Substitutions in an antibody Fv modelled against an HTH arsR-type domain-containing protein

The starting design is an antibody Fv, its heavy chain (HC) and light chain (LC) each numbered sequentially.

Starting design: VH: EVQLVQSGPELKKPGASVKVSCKASGYTFTAGTMNWVRQAPGQGLEWMGWIIVDTGKLTYADDFKGRFVFSLDTSVSTAYLQISSLKAEDTAVYYCERYYDYSNWGQGTLVTVSS VL: DIQVTQSPSSLSASVGDRVTITCITSTDVNKLLNWYQQKPGKVPKLLISGASSLQPGVPSRFSGSGSGTDFTLTISSLQPEDVATYYCLQVFRNPLTFGQGTKVEIK

Target: MTILIENMEVAQIAEVLGDGNSRKILVAVHRKSKTASELASSLGIPIAVCYRRIKLLRNLALIQREEQVLTQNGKRRWAYISNIHRIDMEFREGEMFLSYMLRSGYSTGAEEARL

Structure prediction before any mutation:
């Protein structure tokens, strides 16, 4: 069964915002792109965790590839930058609403959702 | 400087195909969305859909599901619109538009379908 | 799909007049509505994003307002270079939908 989930991305975004490591990454890449190694080093987050969170954040379109940087061993690595313009969360009448606007214009479903 | 340069005008017969190109420069191609917008002669703007360039995820507006195909060639920073089985009502100017915080438009490509 | 109804379809005004263009959406779009200008023979240009955020380089006589389903583009003092067709676009939900446009002319 394929679930058409207009609210699935919203629920996943809310879950990500509840994760401390994901929030640290999002803040760190707001102004300037950073590689996973830079994020791990600067934020004190294990590199494997950074790769997992980056993969999730990219799949949600909250971050995106911006540039490649050359590592000390001559390999090129992607640096990631925030795609978030604004996220609003509102709790009222026993319901949670989340809406968002991305820098790319919009992604799938900038909408309020019941969590 | 962000620029989107589209391929030149096309004169086609009904039933033929056309491929419009949109070459991007002045920014990292993976940043943002590439939108396609149609404007029939003397008519308004019509959003056809987009590609999220970083992931390749596509969205088509309902009227453009089928004969209209969006694609990318990231090696040359180019987006494509292919229209198959051309009809007279496909006569229009087709714009590519990049959105990432700001909007940048290609110059438009006139496709004329005439027997 | 979200219907966007733009009014008026055309208007004619004198230089210096206050011009108001309205967009009504069929559902609340959470202020996710953009305004575009297309001068004759030119490509469209984004004027206002998110209902009220003026784009860089756009003259301050342009302003946007509204929320929910009712949105307004205002030109406080119409200038000759403002002759254009103006479009709103809801960016809240796929498929994105344009209004049908408002042609602005000088008397």
């Amino acid at each position: 069964m394929t679930i058409l989930i207009e609210n699935m991305e919203v629920a996943q975004i809310a879950e990500v915002l509840g994760d401390g490591n994901s929030r640290k990454i999002l803040v760190a890449v707001h102004r300037k792109s950073k590689t996973a190694s830079e994020l791990a080093s600067s934020l004190g987050i294990p590199i494997a965790v950074c790769y997992r969170r980056i993969k999730l954040l990219r799949n949600l379109a909250l971050i995106q590839r911006e540039e490649q940087v050359l590592t000390q061993n001559g390999k090129r690595r992607w640096a990631y930058i925030s795609n978030i313009h604004r996220i609003d969360m509102e709790f009222r009448e026993g319901e949670m609403f989340l809406s968002y606007m991305l820098r790319s214009g919009y992604s799938t479903g900038a909408e309020e959702a019941r969590l | 400087e962000v620029q989107l340069v589209q391929s030149g005008p096309e004169l086609k017969k009904p039933g033929a195909s056309v491929k419009v190109s949109c070459k991007a420069s002045g920014y990292t191609f993976t940043a943002g969305t590439m939108n396609w917008v149609r404007q029939a002669p003397g008519q308004g703007l019509e959003w056809m859909g987009w590609i999220i360039v970083d992931t390749g995820k596509l969205t088509y507006a309902d009227d453009f599901k089928g004969r209209f195909v969006f694609s990318l060639d990231t090696s040359v920073s180019t987006a494509y619109l292919q229209i198959s089985s051309l009809k007279a009502e496909d006569t229009a100017v087709y714009y590519c538009e990049r959105y990432y915080d700001y909007s940048n438009w290609g110059q438009g490509t006139l496709v004329t379908v005439s027997s | 799909d979200i219907q966007v109804t733009q009014s008026p379809s055309s208007l004619s005004a004198s230089v210096g007049d206050r011009v108001t263009i309205t967009c009504i959406t069929s559902t609340d779009v959470n202020k996710l509505l953009n305004w575009y200008q297309q001068k004759p023979g030119k490509v469209p240009k984004l004027l206002i994003s998110g209902a009220s955020s003026l784009q860089p380089g756009v003259p301050s006589r342009f302003s946007g307002s509204g929320s929910g389903t009712d949105f307004t583009l205002t030109i406080s003092s119409l200038q000759p270079e403002d002759v254009a067709t103006y479009y709103c676009l809801q960016v809240f939900r796929n498929p994105l939908t344009f209004g049908q446009g408002t042609k602005v002319e000088i008397k």

Residues marked HC or LC belong to the antibody, and all others to the target. The first two HC loops sit against the strand from Gln64 to Glu66 and nearby Arg58. The third HC loop meets the loop from Arg103 to Tyr106, while the LC reaches Ser99, Met101, Tyr106 and Ala110. Every structure and binding outcome here is computed, with nothing measured. Each variant is built on, and compared with, the running best.

1. What do HC K57L and LC N94F do? HC Lys57 only grazes Asn59, while LC Asn94 hydrogen-bonds to Tyr106 and rests against it. Prediction: The pair is expected to reduce affinity. No reliable binding pose emerges. Phenylalanine cannot supply the side-chain hydrogen bond, which may contribute.

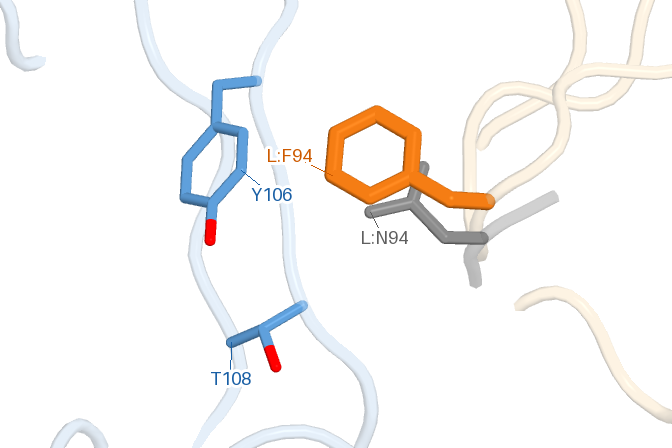
LC N94F beside Tyr106 and Thr108, with the old side chain gray, the new one orange and target residues blue. In every panel, a dashed line is a polar contact in that particular model; a bond that most other predictions lack is treated as absent in the text.

2. How do HC Y99D and LC V91W fare? HC Tyr99 lies against Ser104 and Gly105, and LC Val91 has no stable target contact. Prediction: The variant is predicted to be deleterious. Its placement is uncertain, but a charge against the loop or a bulky tryptophan could each fit poorly.

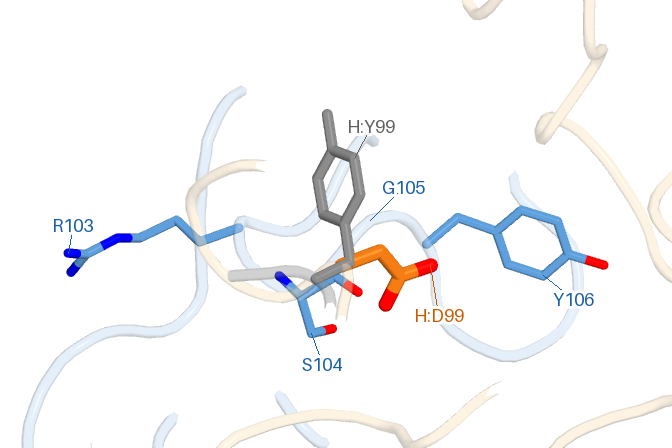
HC Y99D laid onto the earlier design's pose, near Arg103 to Tyr106.

3. What about HC G32R with LC N94S? HC Gly32 brushes Gln64 and Ser104, and LC Asn94 bonds to Tyr106. Prediction: Together they are expected to reduce affinity. The model settles on no clear pose. Arginine may lack room, or serine may be too short to reach Tyr106.

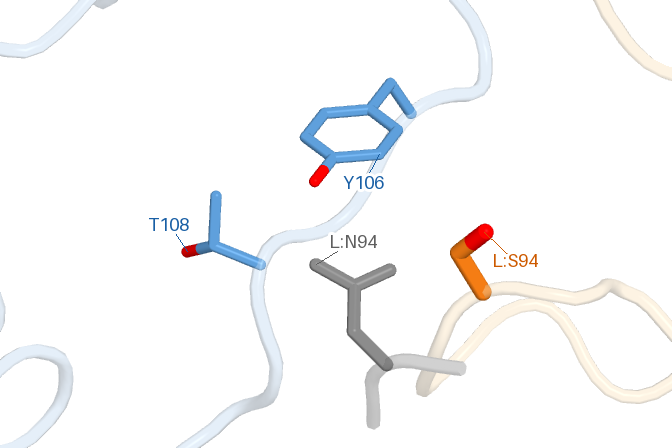
LC N94S with Tyr106 and Thr108.

4. What follows from HC A31L and LC L32H? HC Ala31 scarcely reaches Gln64, and LC Leu32 sits on Met101. Prediction: The pair is expected to enhance affinity greatly, and becomes the running best. HC Leu31 packs against Glu66, while LC His32 keeps Met101 and adds packing and a hydrogen bond with Ser107. These gains apparently outweigh HC Tyr100 losing Gln64, though neither substitution is tested alone.

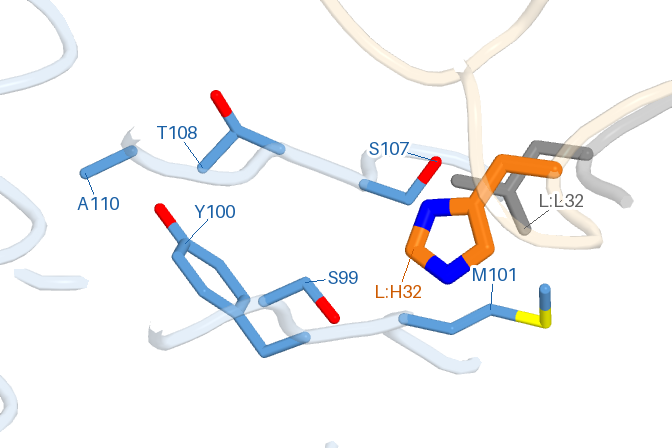
LC L32H among Ser99, Met101 and Ser107.

5. How does HC G32R behave alongside HC Y100D? The backbone of HC Gly32 now hydrogen-bonds to Gln64, and HC Tyr100 both bonds to and leans on Arg103. Prediction: This is predicted to be strongly deleterious, with no dependable pose. Aspartate complements Arg103 in charge but lacks the ring's packing surface, and the added arginine may crowd Gln64.

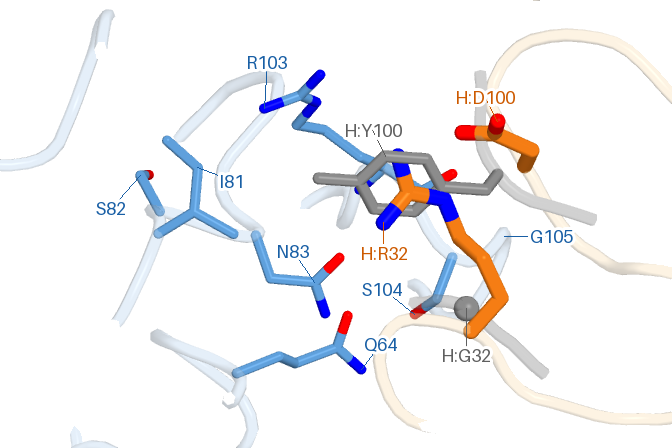
HC Y100D and G32R laid onto the earlier design's pose, near Gln64, Arg103 and Ser104.

6. What if HC Y100D and D101Y exchange neighboring side chains? Both original residues contact Arg103, HC Asp101 through a salt bridge, packing and a backbone hydrogen bond. Prediction: The exchange is expected to reduce affinity sharply. The complex cannot be modelled with confidence, suggesting that Arg103 needs the ring and the charge in their original places.

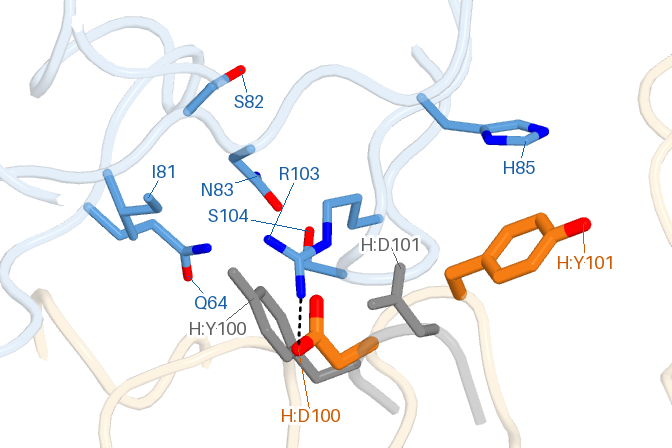
HC Y100D and D101Y around Arg103 and Ser104.

7. What comes of HC T28S, G32V and T55D? HC Thr28 touches Glu66, HC Gly32 bonds to Gln64, and HC Thr55 rests on Arg58. Prediction: The trio is predicted to be strongly deleterious. No trustworthy pose is available to explain why, though valine, like arginine, may be too large at HC 32.

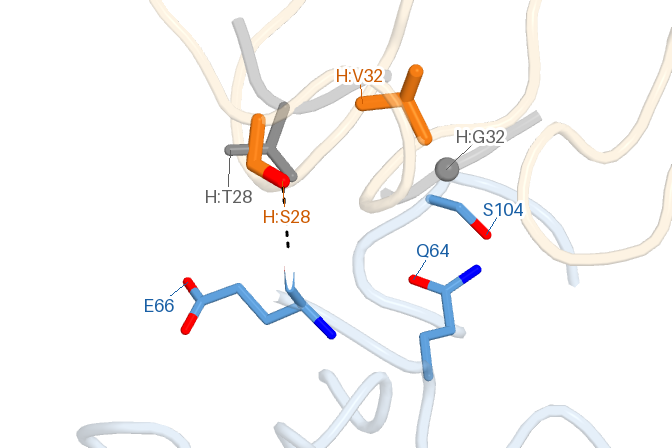
HC T28S and G32V beside Gln64, Glu66 and Ser104.

8. What do LC N30H and H32Y change? LC Asn30 skims Ser99, while LC His32 contacts Met101 and bonds to Ser107. Prediction: They are predicted to be neutral, so the running best stands. LC His30 only grazes Glu112. LC Tyr32 spreads over Ser99, Tyr100, Met101 and Ser107, but its hydrogen bond goes to Ser99 instead, perhaps an even trade.

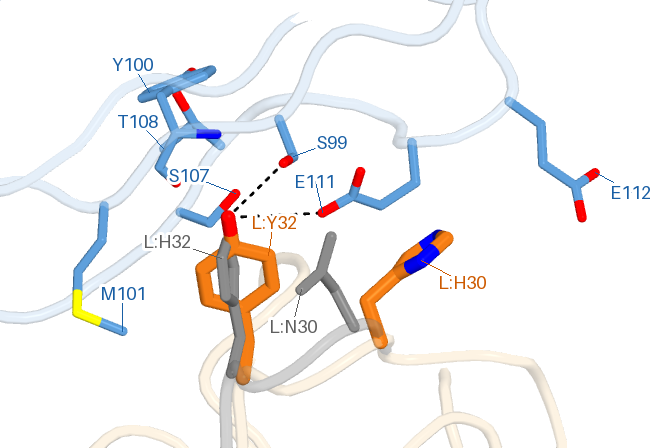
LC H32Y and N30H near Ser99, Met101, Ser107 and Glu112.

9. How do HC W50L and LC N30R compare? HC Trp50 lies against Tyr106, and LC Asn30 has little contact with Ser99. Prediction: The pair is predicted to be beneficial and is carried forward. HC Leu50 still packs against Tyr106, and LC Arg30 forms a salt bridge with Glu90. That bridge plausibly helps, despite the like charge of nearby Arg92.

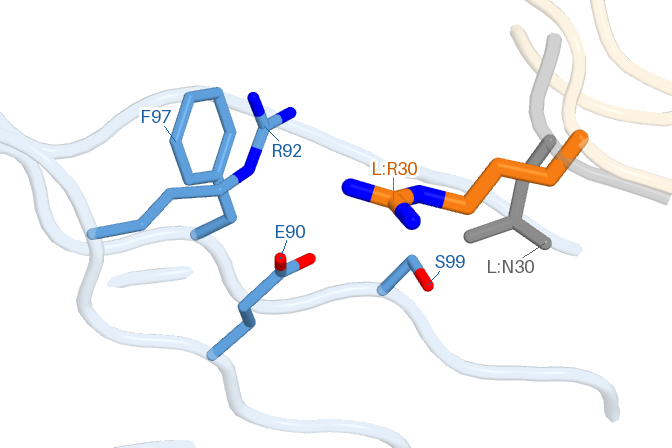
LC N30R with Glu90, Arg92, Phe97 and Ser99.

10. What happens with HC L31M and D54S? HC Leu31 touches Glu66, while HC Asp54 forms salt bridges and hydrogen bonds with Arg58 and Arg65. Prediction: The variant is expected to reduce affinity substantially. HC Met31 reaches Gln64, Glu66 and Ile81, but HC Ser54 merely brushes Gln64, and HC Thr30 and Gly32 lose their bonds to the strand. Removing the acid between two arginines is the likely cost.

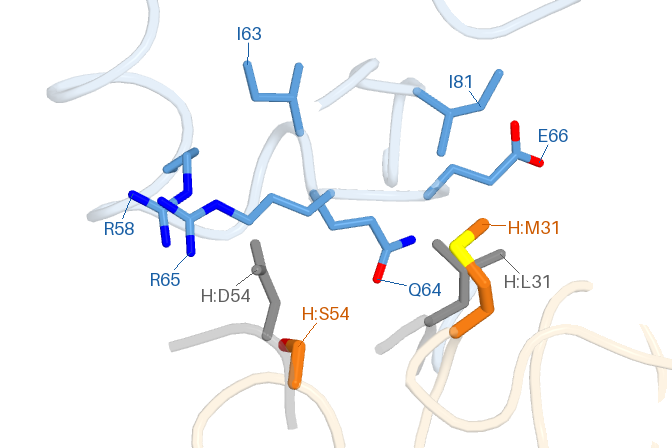
HC D54S and L31M near Arg58, Gln64, Arg65, Glu66 and Ile81.

11. What about HC T28S and Y99V with LC K31D? HC Thr28 rests on Glu66, HC Tyr99 covers Ser104 and Gly105, and LC Lys31 has no lasting contact. Prediction: The combination is expected to enhance affinity and becomes the running best. Both smaller HC residues keep their partners, and LC Asp31 forms a salt bridge with Arg86. Elsewhere, HC Thr30 gains Trp78, HC Leu31 gains Gln64, and HC Tyr100 bonds to the Ser82 backbone. The charge reversal may help, but the credit cannot be divided.

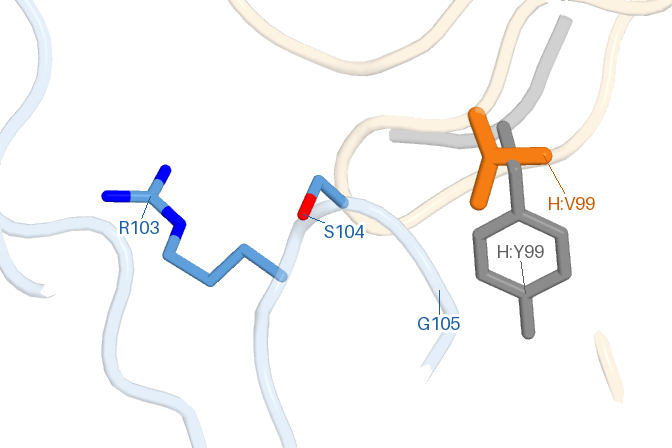
HC Y99V beside Arg103, Ser104 and Gly105.

12. Where do HC I52F, LC F92H and LC R93Q lead? HC Ile52 touches Tyr106, LC Phe92 meets Gly109 with packing and a backbone hydrogen bond, and LC Arg93 grazes Ser107 and Gly109. Prediction: Affinity is expected to stay about the same, and the variant is set aside. HC Phe52 adds Ala61 and Leu102, while LC Gln93 stays peripheral. The backbone bond to Gly109 disappears and HC Leu50 leaves Tyr106, so gains and losses may cancel.

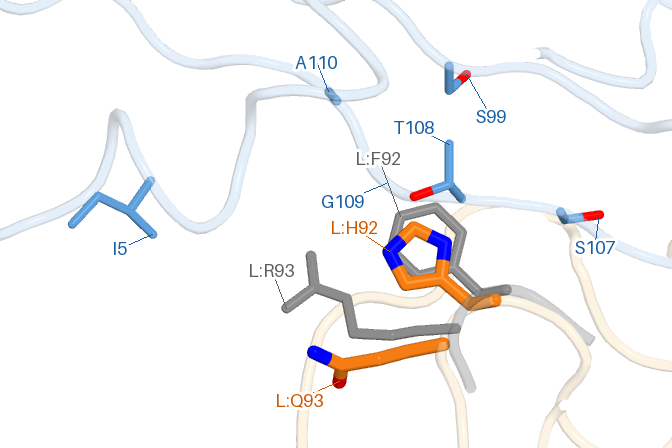
LC F92H and R93Q near Ser107, Gly109 and Ala110.

13. How do HC L31Q and G32R fare? HC Leu31 now nestles against Gln64, Glu66 and Ile81, and HC Gly32 bonds to Gln64. Prediction: They are predicted to be highly deleterious, and the pose is unresolved. Glutamine may suit this packing site poorly, and every replacement of HC Gly32 has accompanied a decline, hinting at tight space.

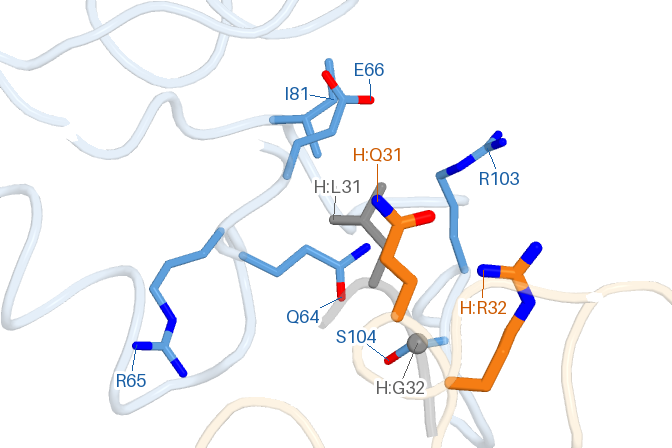
HC L31Q and G32R near Gln64, Glu66, Ile81 and Ser104.

14. What do HC D54F and K57N do? HC Asp54 pairs with Arg58 and Arg65, and HC Lys57 now pairs with Glu9. Prediction: The substitutions are expected to reduce affinity markedly. HC Phe54 hardly reaches Gln64, HC Asn57 finds no stable partner, and HC Thr30 and Gly32 again lose their bonds. Uncharged side chains cannot keep the salt bridges, which probably explains the loss.

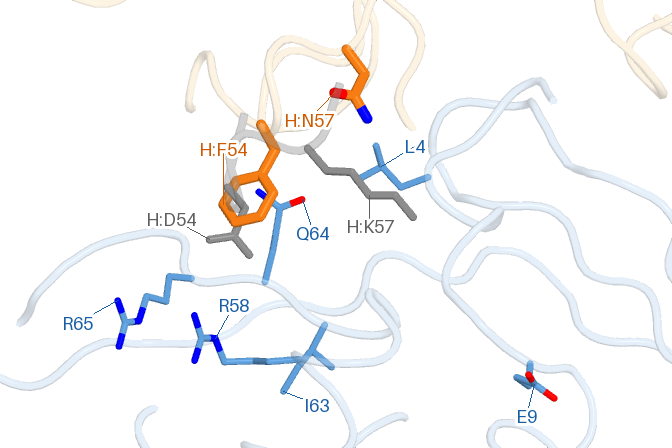
HC D54F and K57N with Glu9, Arg58, Gln64 and Arg65.

15. What results from HC L31F and LC H32Y? HC Leu31 contacts Gln64, Glu66 and Ile81, while LC His32 touches Met101 and bonds to Ser107. Prediction: The pair is predicted to be strongly deleterious. HC Phe31 keeps those partners, but HC Ser28 loses Glu66 and HC Thr30 loses Trp78. LC Tyr32 packs widely and bonds to Asp88 and Ser99 rather than Ser107. Since it was tolerated in variant 8, phenylalanine displacing its neighbors is a possible cause, though the background differs.

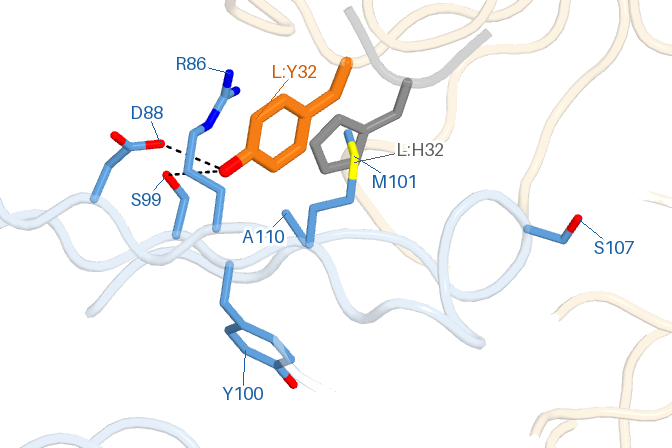
LC H32Y among Arg86, Asp88, Ser99, Met101 and Ser107.

16. What is the effect of LC D31H and G50Q? LC Asp31 pairs with Arg86, and LC Gly50 skims Met101. Prediction: The variant is predicted to be neutral and is not kept. LC His31 gives up the salt bridge and only brushes Asp88. LC Gln50 packs against Met101 and HC Ser28 bonds to the Glu66 backbone, which may compensate.

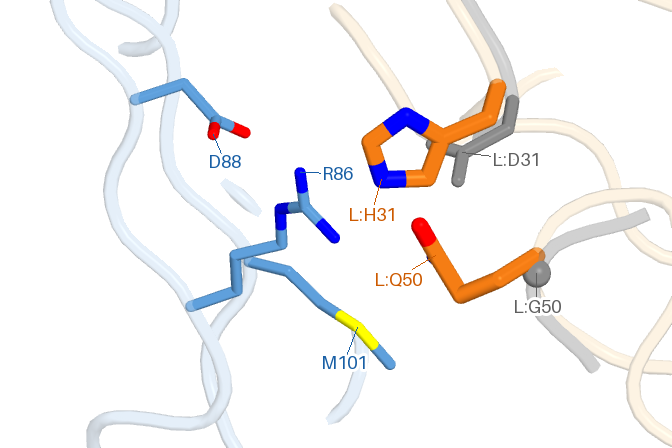
LC D31H and G50Q near Arg86, Asp88 and Met101.

17. How do HC T30K and V99Y compare? HC Thr30 bonds to the Arg65 backbone and touches Trp78, while HC Val99 lies on Ser104 and Gly105. Prediction: They are expected to reduce affinity. The restored tyrosine adds contact with Arg103, but HC Lys30 loses the hydrogen bond and puts a positive charge beside Arg65, a likely source of repulsion.

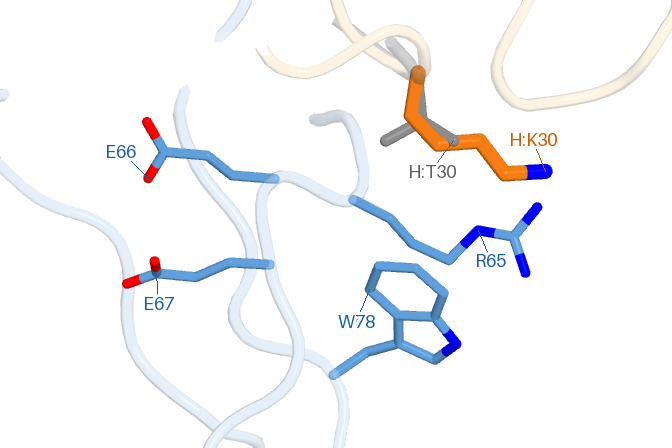
HC T30K beside Arg65, Glu66 and Trp78.

The overall best is variant 11, predicted to bind far better than the start and modelled with a confident interface. It carries HC T28S, A31L, W50L and Y99V, with LC N30R, K31D and L32H.

Final design: VH: EVQLVQSGPELKKPGASVKVSCKASGYSFTLGTMNWVRQAPGQGLEWMGLIIVDTGKLTYADDFKGRFVFSLDTSVSTAYLQISSLKAEDTAVYYCERVYDYSNWGQGTLVTVSS VL: DIQVTQSPSSLSASVGDRVTITCITSTDVRDHLNWYQQKPGKVPKLLISGASSLQPGVPSRFSGSGSGTDFTLTISSLQPEDVATYYCLQVFRNPLTFGQGTKVEIK

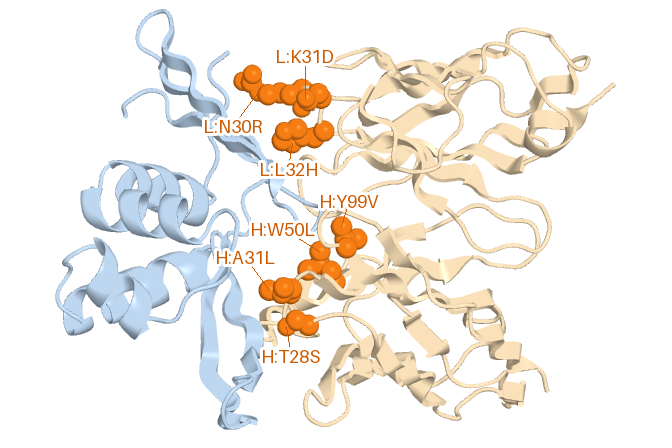
The whole final complex, with the target pale blue, the binder pale orange and side chains that differ from the start as orange spheres.

What does this target want from a binder? Substitutions always came in groups, so single-position preferences are inferences. Along the Gln64 to Glu66 strand, the predictions favor threonine at HC 30 for its hydrogen bond, leucine at HC 31 for packing, glycine at HC 32, and aspartate at HC 54 facing Arg58 and Arg65. At Arg103, they favor tyrosine at HC 100 followed by aspartate at HC 101. Modest aliphatic side chains at HC 50, 52 and 99 suffice against Ser104 to Tyr106, with asparagine retained at LC 94 and histidine at LC 32 joining Met101 and Ser107.

Around the rim, the predictions favor complementary charges: HC Lys57 for Glu9, LC Arg30 for Glu90 and, less essentially, LC Asp31 for Arg86. They argue against enlarging HC 32, removing the acid at HC 54, rearranging the pair that holds Arg103, or placing a positive charge beside Arg65. Extra contacts from larger rings do not by themselves signal better predicted affinity.